# Mutating a helical minibinder against a DUF4377 protein

The target is a DUF4377 domain-containing protein from a Sphingobacteriales bacterium, and the binder is a 90-residue miniprotein.

Target sequence: MRKYLLGAALLSVLAISCSKTKSMESATVIDTGDVAQGGCGYVLRLTDGGKDLRPTYLPSAFQHNGYKVKIKYSTAGEQFVCQTYPTNSVFELIELADIRRDFE

Starting binder sequence: SKLEIILDIIEVILTIMLIKKIYEAIMNILDKMLLRIERRLRKKGSKKALRILKKIIKINEEIKKIVKKIYMYLMKKEIEELIKLIEKLA

The predicted pose of the binder on its target:
Amino acid sequence: MRKYLLGAALLSVLAISCSKTKSMESATVIDTGDVAQGGCGYVLRLTDGGKDLRPTYLPSAFQHNGYKVKIKYSTAGEQFVCQTYPTNSVFELIELADIRRDFE
Amino acid sequence: SKLEIILDIIEVILTIMLIKKIYEAIMNILDKMLLRIERRLRKKGSKKALRILKKIIKINEEIKKIVKKIYMYLMKKEIEELIKLIEKLA
């Protein structure tokens, strides 16, 4: 009985879902470990192409390894060099303009 | 009749989609609330403000854990109902 009330509510919610067409890139948050412990901090791995980007600042809400996110960012062509073994890791430094969770 | 079973299956699928959308909305609200609070507290920069921020981050994480557990429970119930309804068609 109550399932039919839920069905009517579901149709109205589905109508709301179709409004996001802005171009954002999909990425995964990777926790490489603290810089003090030989890591490179948080990086964003682009889903398309697999490139790792190093944000100048990642808000605490998104500092979770494995988070799927959608991002807008800019770059000035600067690089972040991280002292790792056997060779240094180099990431493109980015400035985040926008970030949100991507639940797919 | 078989028509009623098919309509029930459709309703369960729509319920699953709604549960997922509500979960996503709640998680986005929690992220947005934390972003706003973090920006204000980091702008102040005092030791007291940063201690409060650490507490709020932990609370946000605990709420997200609870919301995820509720989401997983509701999805499990709906998937079990879907399986029952599909078996009725056989």

The site on the target takes in its amino-terminal residues and adjoining helix, a loop running from Tyr57 to His64, and the strand from Asp98 to Arg101, with Phe103 just beyond. All structures and effects described here come from comparing computed predictions, and none is measured.

Each variant is made from the working design, the best so far. At first this is the starting binder, which has no reliable predicted placement on the target.

## 1. Leu18Phe and Asn28Phe

Leu18Phe with Asn28Phe is likely a setback. Both mutations put aromatic rings on the binder's first helix, one replacing a polar amide. Rings can bury much surface, but neither the starting binder nor this variant docks convincingly, so no contact explains the result. The pair is dropped.

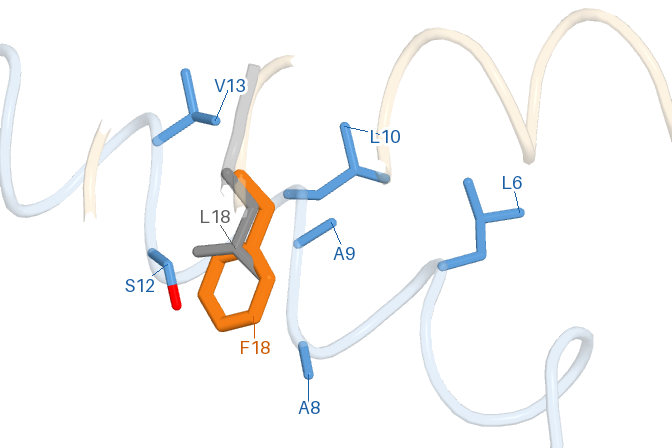
Leu18Phe near target Leu6, Ala9, Leu10 and Val13, with the old side chain gray, the new one orange and target residues blue. Each close-up shows one of several predicted models, with close polar atoms joined by dashes; the text goes by what most predictions agree on, which may be fewer bonds.

## 2. Asp8Ser and Glu24Gln

For Asp8Ser with Glu24Gln, the computation gives weaker binding. The first helix loses two negative charges while staying polar at both positions. The binder's placement remains uncertain, leaving the cause unknown, and both acids are retained.

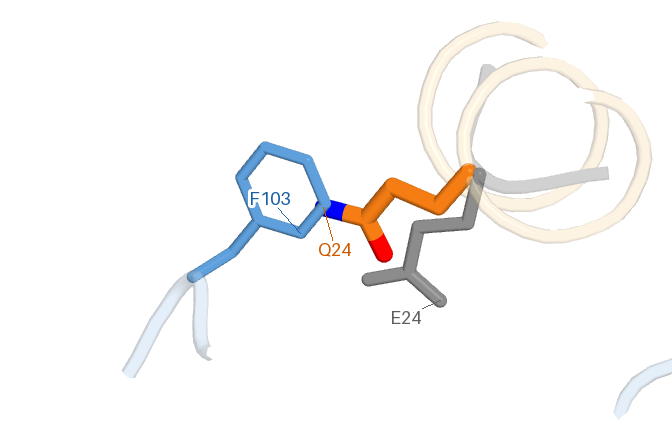
Glu24Gln beside target Phe103.

## 3. Leu18Ile and Glu38Asp

With Leu18Ile and Glu38Asp, the binder is predicted to hold the target less firmly. These are conservative first-helix changes: one moves a branch toward the backbone, and the other shortens an acid. Both new residues generally favor helices less, a possible cost that the unresolved interface cannot confirm. Neither is kept.

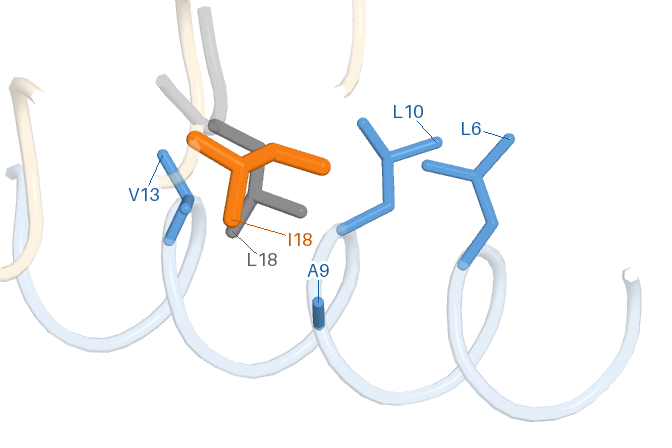
Leu18Ile with target Leu6, Ala9, Leu10 and Val13.

## 4. Glu24Tyr and Arg42Pro

The interface formed with Glu24Tyr and Arg42Pro is likely worse than that of the working design. Proline lacks a backbone amide hydrogen and may disturb the first helix, although its effect cannot be separated from the tyrosine's. No dependable binding mode emerges, and the variant is set aside.

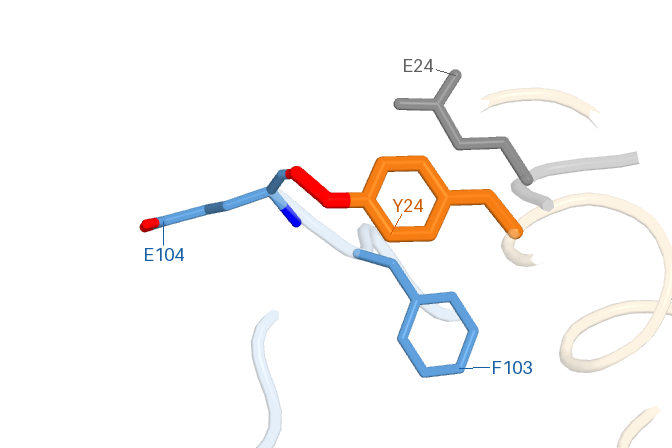
Glu24Tyr next to target Phe103 and Glu104.

## 5. Lys21Arg and Glu38Arg

The model suggests that Lys21Arg with Glu38Arg leaves affinity lower than before. On the first helix, position 21 keeps its positive charge while position 38 switches from negative to positive. The reversal is the more drastic change, but there are no trustworthy contacts to implicate it. The starting binder stays in place.

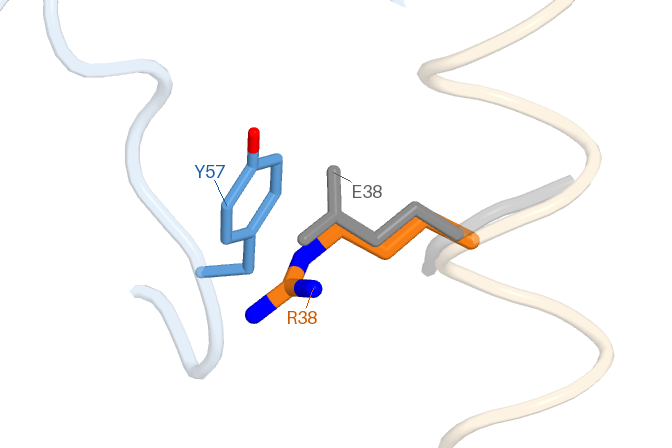
Glu38Arg near target Tyr57, with the old binder superimposed on the new pose.

## 6. Glu38Gln and Glu81Leu

The Glu38Gln, Glu81Leu mutant is expected to bind less avidly than the working design. Glutamine preserves the length of binder Glu38 without its charge, and leucine makes a second-helix position hydrophobic. How this variant sits on the target is unclear, so the loss goes unexplained. It is discarded.

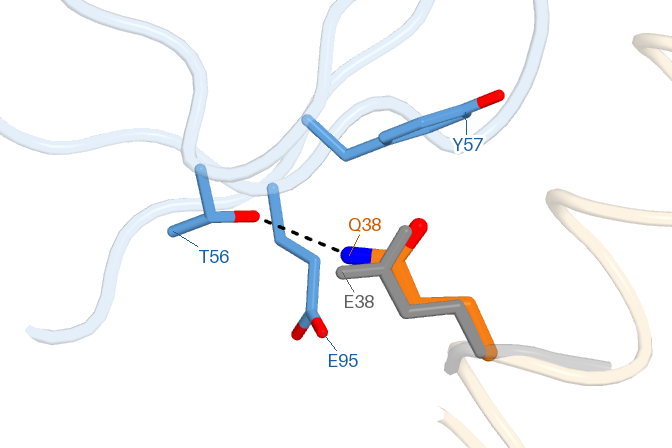
Glu38Gln with target Thr56, Tyr57 and Glu95, the old binder overlaid on the new pose.

## 7. Tyr23Met and Glu24Trp

Tyr23Met with Glu24Trp is likely a step backward. In effect, an aromatic ring moves one place along the first helix and an acid disappears. The binder still finds no convincing placement. Glutamine, tyrosine and tryptophan at position 24 have all appeared in poorer variants, though always with a second mutation. Tyr23 and Glu24 stay.

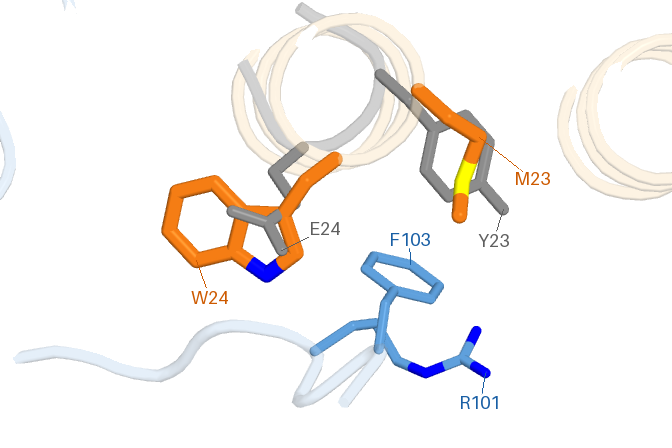
Tyr23Met and Glu24Trp near target Arg101 and Phe103.

## 8. Lys21Thr and Glu61Thr

Lys21Thr with Glu61Thr gives weaker computed binding. Each helix exchanges a long, charged side chain for a short, branched one that is less comfortable in a helix. Reach or helix stability could suffer, but the docking is too uncertain to say. Neither threonine is adopted.

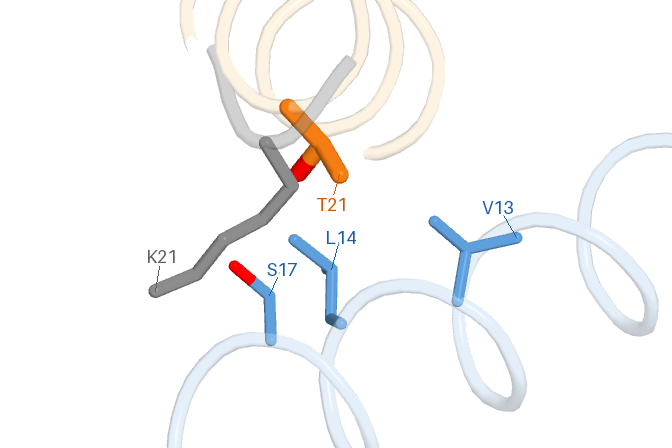
Lys21Thr with target Val13, Leu14 and Ser17.

## 9. Leu14Ile and Glu38Ile

With Leu14Ile and Glu38Ile, the binder's predicted hold on the target loosens. Both lie on the first helix, where position 14 only changes shape and position 38 loses all side-chain hydrogen bonding. No reliable contacts are available to apportion the loss, and the working design is unchanged.

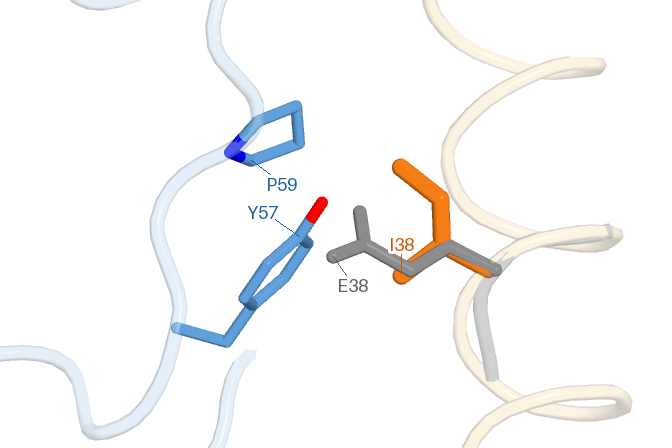
Glu38Ile near target Tyr57 and Pro59, with the old binder aligned to the new pose.

## 10. Glu11Tyr and Glu38Ile

The interface with Glu11Tyr and Glu38Ile is likely poorer than the working design's. Two first-helix acids give way to largely nonpolar side chains, and the placement stays unresolved. Every variant replacing binder Glu38 has fared worse, which hints that it matters, though it is never changed alone. This pair is also dropped.

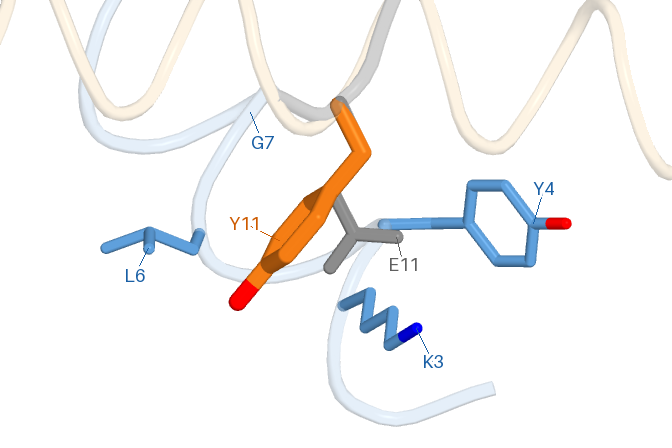
Glu11Tyr with target Lys3, Tyr4, Leu6 and Gly7, the old binder laid over the new pose.

## 11. Glu11Asp and Lys64Val

The model suggests that Glu11Asp with Lys64Val raises affinity. Where the earlier binder has no credible placement, this one now docks, with Asp11 of the first helix resting against target Lys3. A short acid plausibly suits the target's basic amino terminus. Val64, on the second helix, makes no lasting target contact, but an indirect contribution cannot be excluded. Both mutations enter the working design.

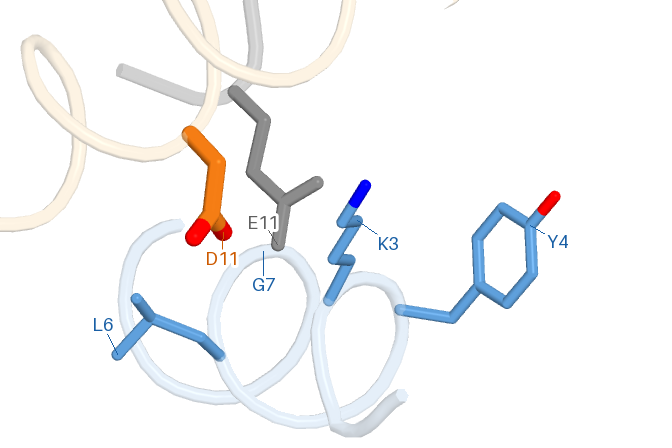
Glu11Asp alongside target Lys3, Tyr4, Leu6 and Gly7.

## 12. Lys32Arg and Asn60His

The Lys32Arg, Asn60His mutant is predicted to bind far more avidly than the working design. Neither original residue engages the target consistently. Arg32, on the first helix, now forms a salt bridge with target Asp98, hydrogen-bonds to the backbone of Ile99 and lies against Arg100, despite their like charges. Its broad guanidinium group can serve several partners more readily than a lysine amine, which may explain the new network.

On the second helix, His60 meets target Ala61, offering a flat ring to a small methyl group. Either mutation or both could supply the large gain, and both are carried forward.

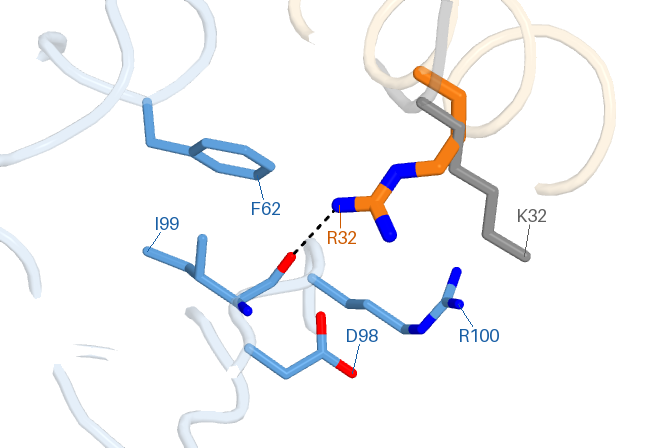
Lys32Arg with target Phe62, Asp98, Ile99 and Arg100.

## 13. Leu35Met and Ile57Val

Leu35Met with Ile57Val is likely an improvement. Leu35, on the first helix, touches target Pro59, and methionine keeps that contact while also reaching Phe62. A longer, flexible side chain appears to fit this nonpolar patch better. On the second helix, Val57 sits against target Ser60 just as isoleucine does. The added contact points toward methionine, but the two are not tested apart. Both join the working design.

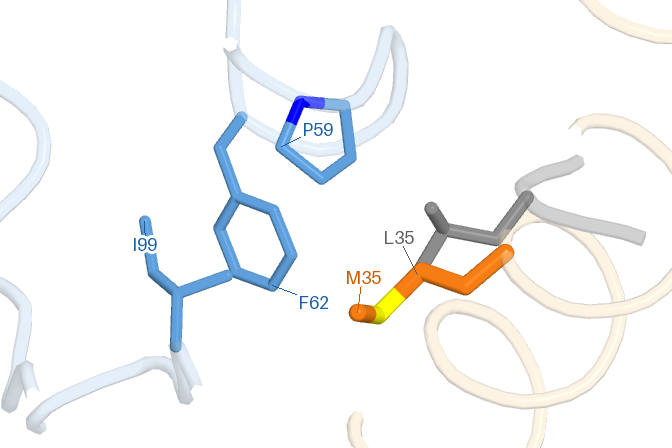
Leu35Met near target Pro59, Phe62 and Ile99.

## 14. Ala25Met and Tyr73Lys

Computed binding is essentially unaltered by Ala25Met with Tyr73Lys. Methionine extends from the first helix to target Leu14, which alanine does not steadily touch. Position 73, on the second helix, stays clear of the target with either residue. A new hydrophobic contact thus need not bring a net gain, and the pair is not kept.

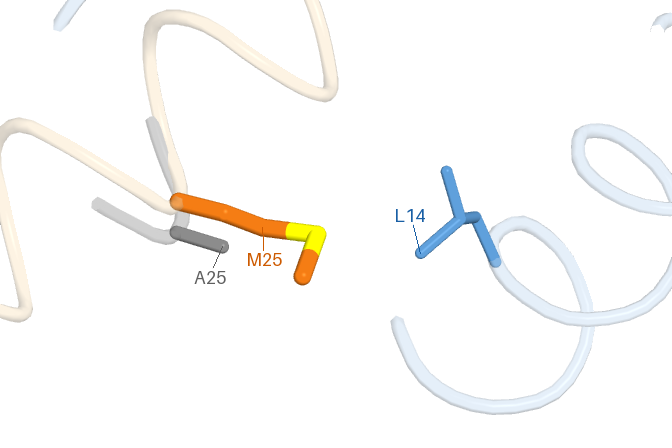
Ala25Met beside target Leu14.

## 15. Arg40Lys and Ile56Ala

With Arg40Lys and Ile56Ala, the binder is predicted to hold the target about as firmly. The first helix keeps its charge and the second loses some hydrophobic bulk. Neither position engages the target before or after, which probably accounts for the tolerance. The working design stands.

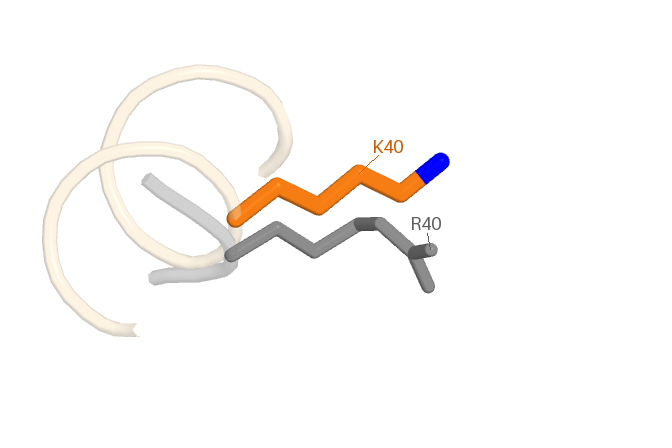
Arg40Lys, with no target residue close enough to draw.

## 16. Leu3Lys and Ile83Glu

The interface with Leu3Lys and Ile83Glu is likely on a par with the working design's. Charges replace hydrophobic residues early in the first helix and late in the second, neither in steady contact with the target. Elsewhere, binder Arg32 stops leaning on target Arg100, at no evident cost. The mutations are left out.

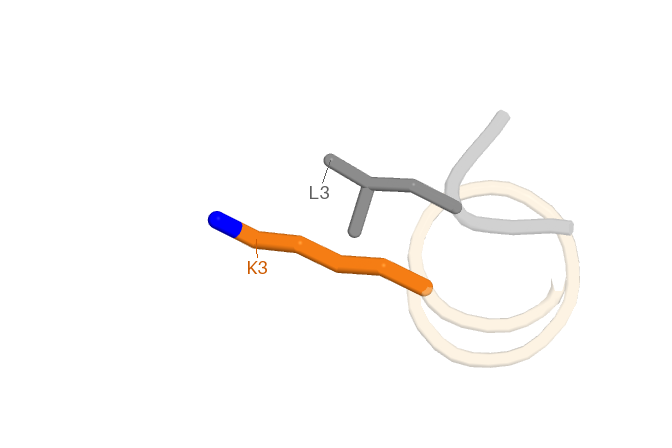
Leu3Lys, with no target residue in range.

## 17. Glu62Arg and Ile79Lys

The model suggests that Glu62Arg with Ile79Lys leaves affinity about where it was. The second helix becomes more positive at positions that do not engage the target. Binder Arg32 loses both its packing and its like-charge encounter with target Arg100, so that pairing seems dispensable, or its benefit and cost may cancel. Neither mutation is retained.

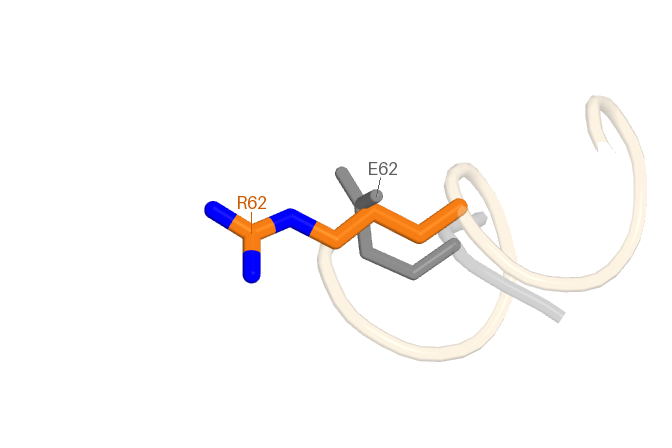
Glu62Arg, with no target residue near enough to show.

## 18. Ile56Ala and Lys84Arg

The Ile56Ala, Lys84Arg mutant is expected to bind much as the working design does. Both second-helix positions remain outside the interface, and Ala56 again appears tolerated. The lysine-to-arginine exchange, which creates contacts at position 32, finds no target partner here. The variant is passed over.

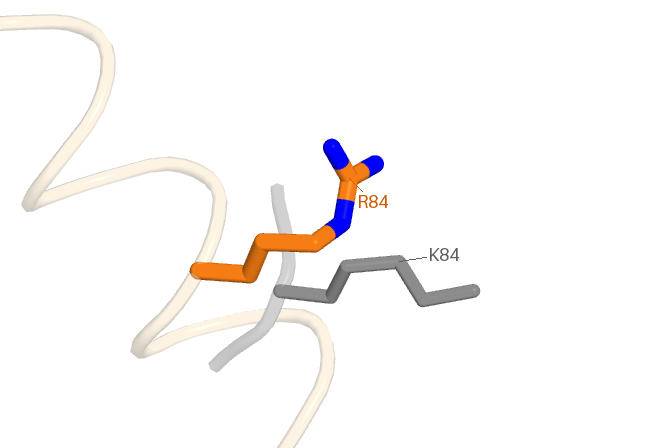
Lys84Arg, with no target residue within drawing distance.

## 19. Ile16Met and Ile29Met

Ile16Met with Ile29Met is likely a wash. These first-helix positions make no stable target contact as either isoleucine or methionine, so the extra reach apparently goes unused. Binder Arg32 again slips off target Arg100 without a clear penalty. Both isoleucines remain.

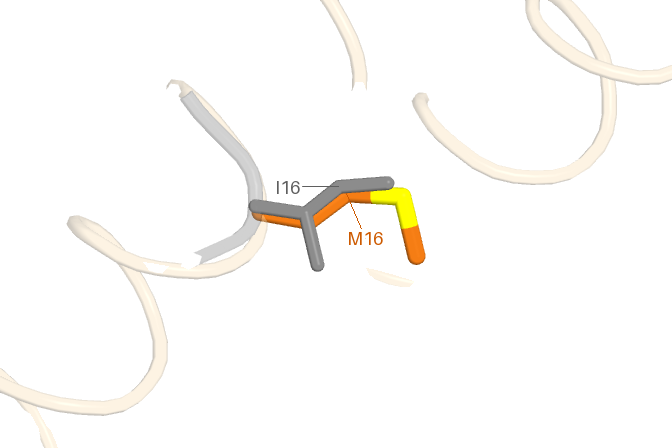
Ile16Met, with no target residue close by.

## What the target asks of a binder

The best design is variant 13, carrying Glu11Asp, Lys32Arg, Leu35Met, Ile57Val, Asn60His and Lys64Val. Its predicted binding is far better than the starting binder's, and its interface is modelled with confidence.

Final binder sequence: SKLEIILDIIDVILTIMLIKKIYEAIMNILDRMLMRIERRLRKKGSKKALRILKKIVKIHEEIVKIVKKIYMYLMKKEIEELIKLIEKLA

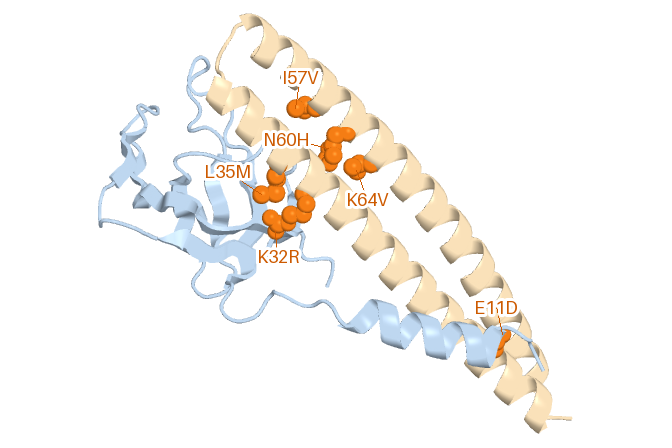
The final complex, with the target pale blue, the binder pale orange and side chains that differ from the start as orange spheres.

The predictions favor a long first helix that engages several parts of the target. At the target's amino terminus, they favor a short acid at binder position 11. In the final model, Asp11 forms a salt bridge with target Arg2 and packs against it and Tyr4, while binder Leu7 meets target Met1. At the other end of the target's sequence, Phe103 is covered by binder Tyr23, Glu24 and Met27, and Asp98 and the Ile99 backbone are well served by an arginine at binder position 32.

The target loop appears to want both nonpolar and polar partners. Flexible Met35 of the binder spans target Pro59 and Phe62, with binder Asp31 and Leu34 against Ala61. Binder Glu38 hydrogen-bonds to target Tyr57 and to both the side chain and backbone of Ser60, and binder Arg42 lies against Tyr57. From the second helix, Val57, His60 and Glu61 meet target Ser60, Ala61 and His64, respectively.

The predictions argue against replacing binder Glu38 or Glu24, or putting proline at position 42, although this evidence comes from paired mutations without reliable poses. They show little return from changing charge or bulk away from the interface. The favored variants combine retained acids with side chains suited in length and chemistry to a particular target partner.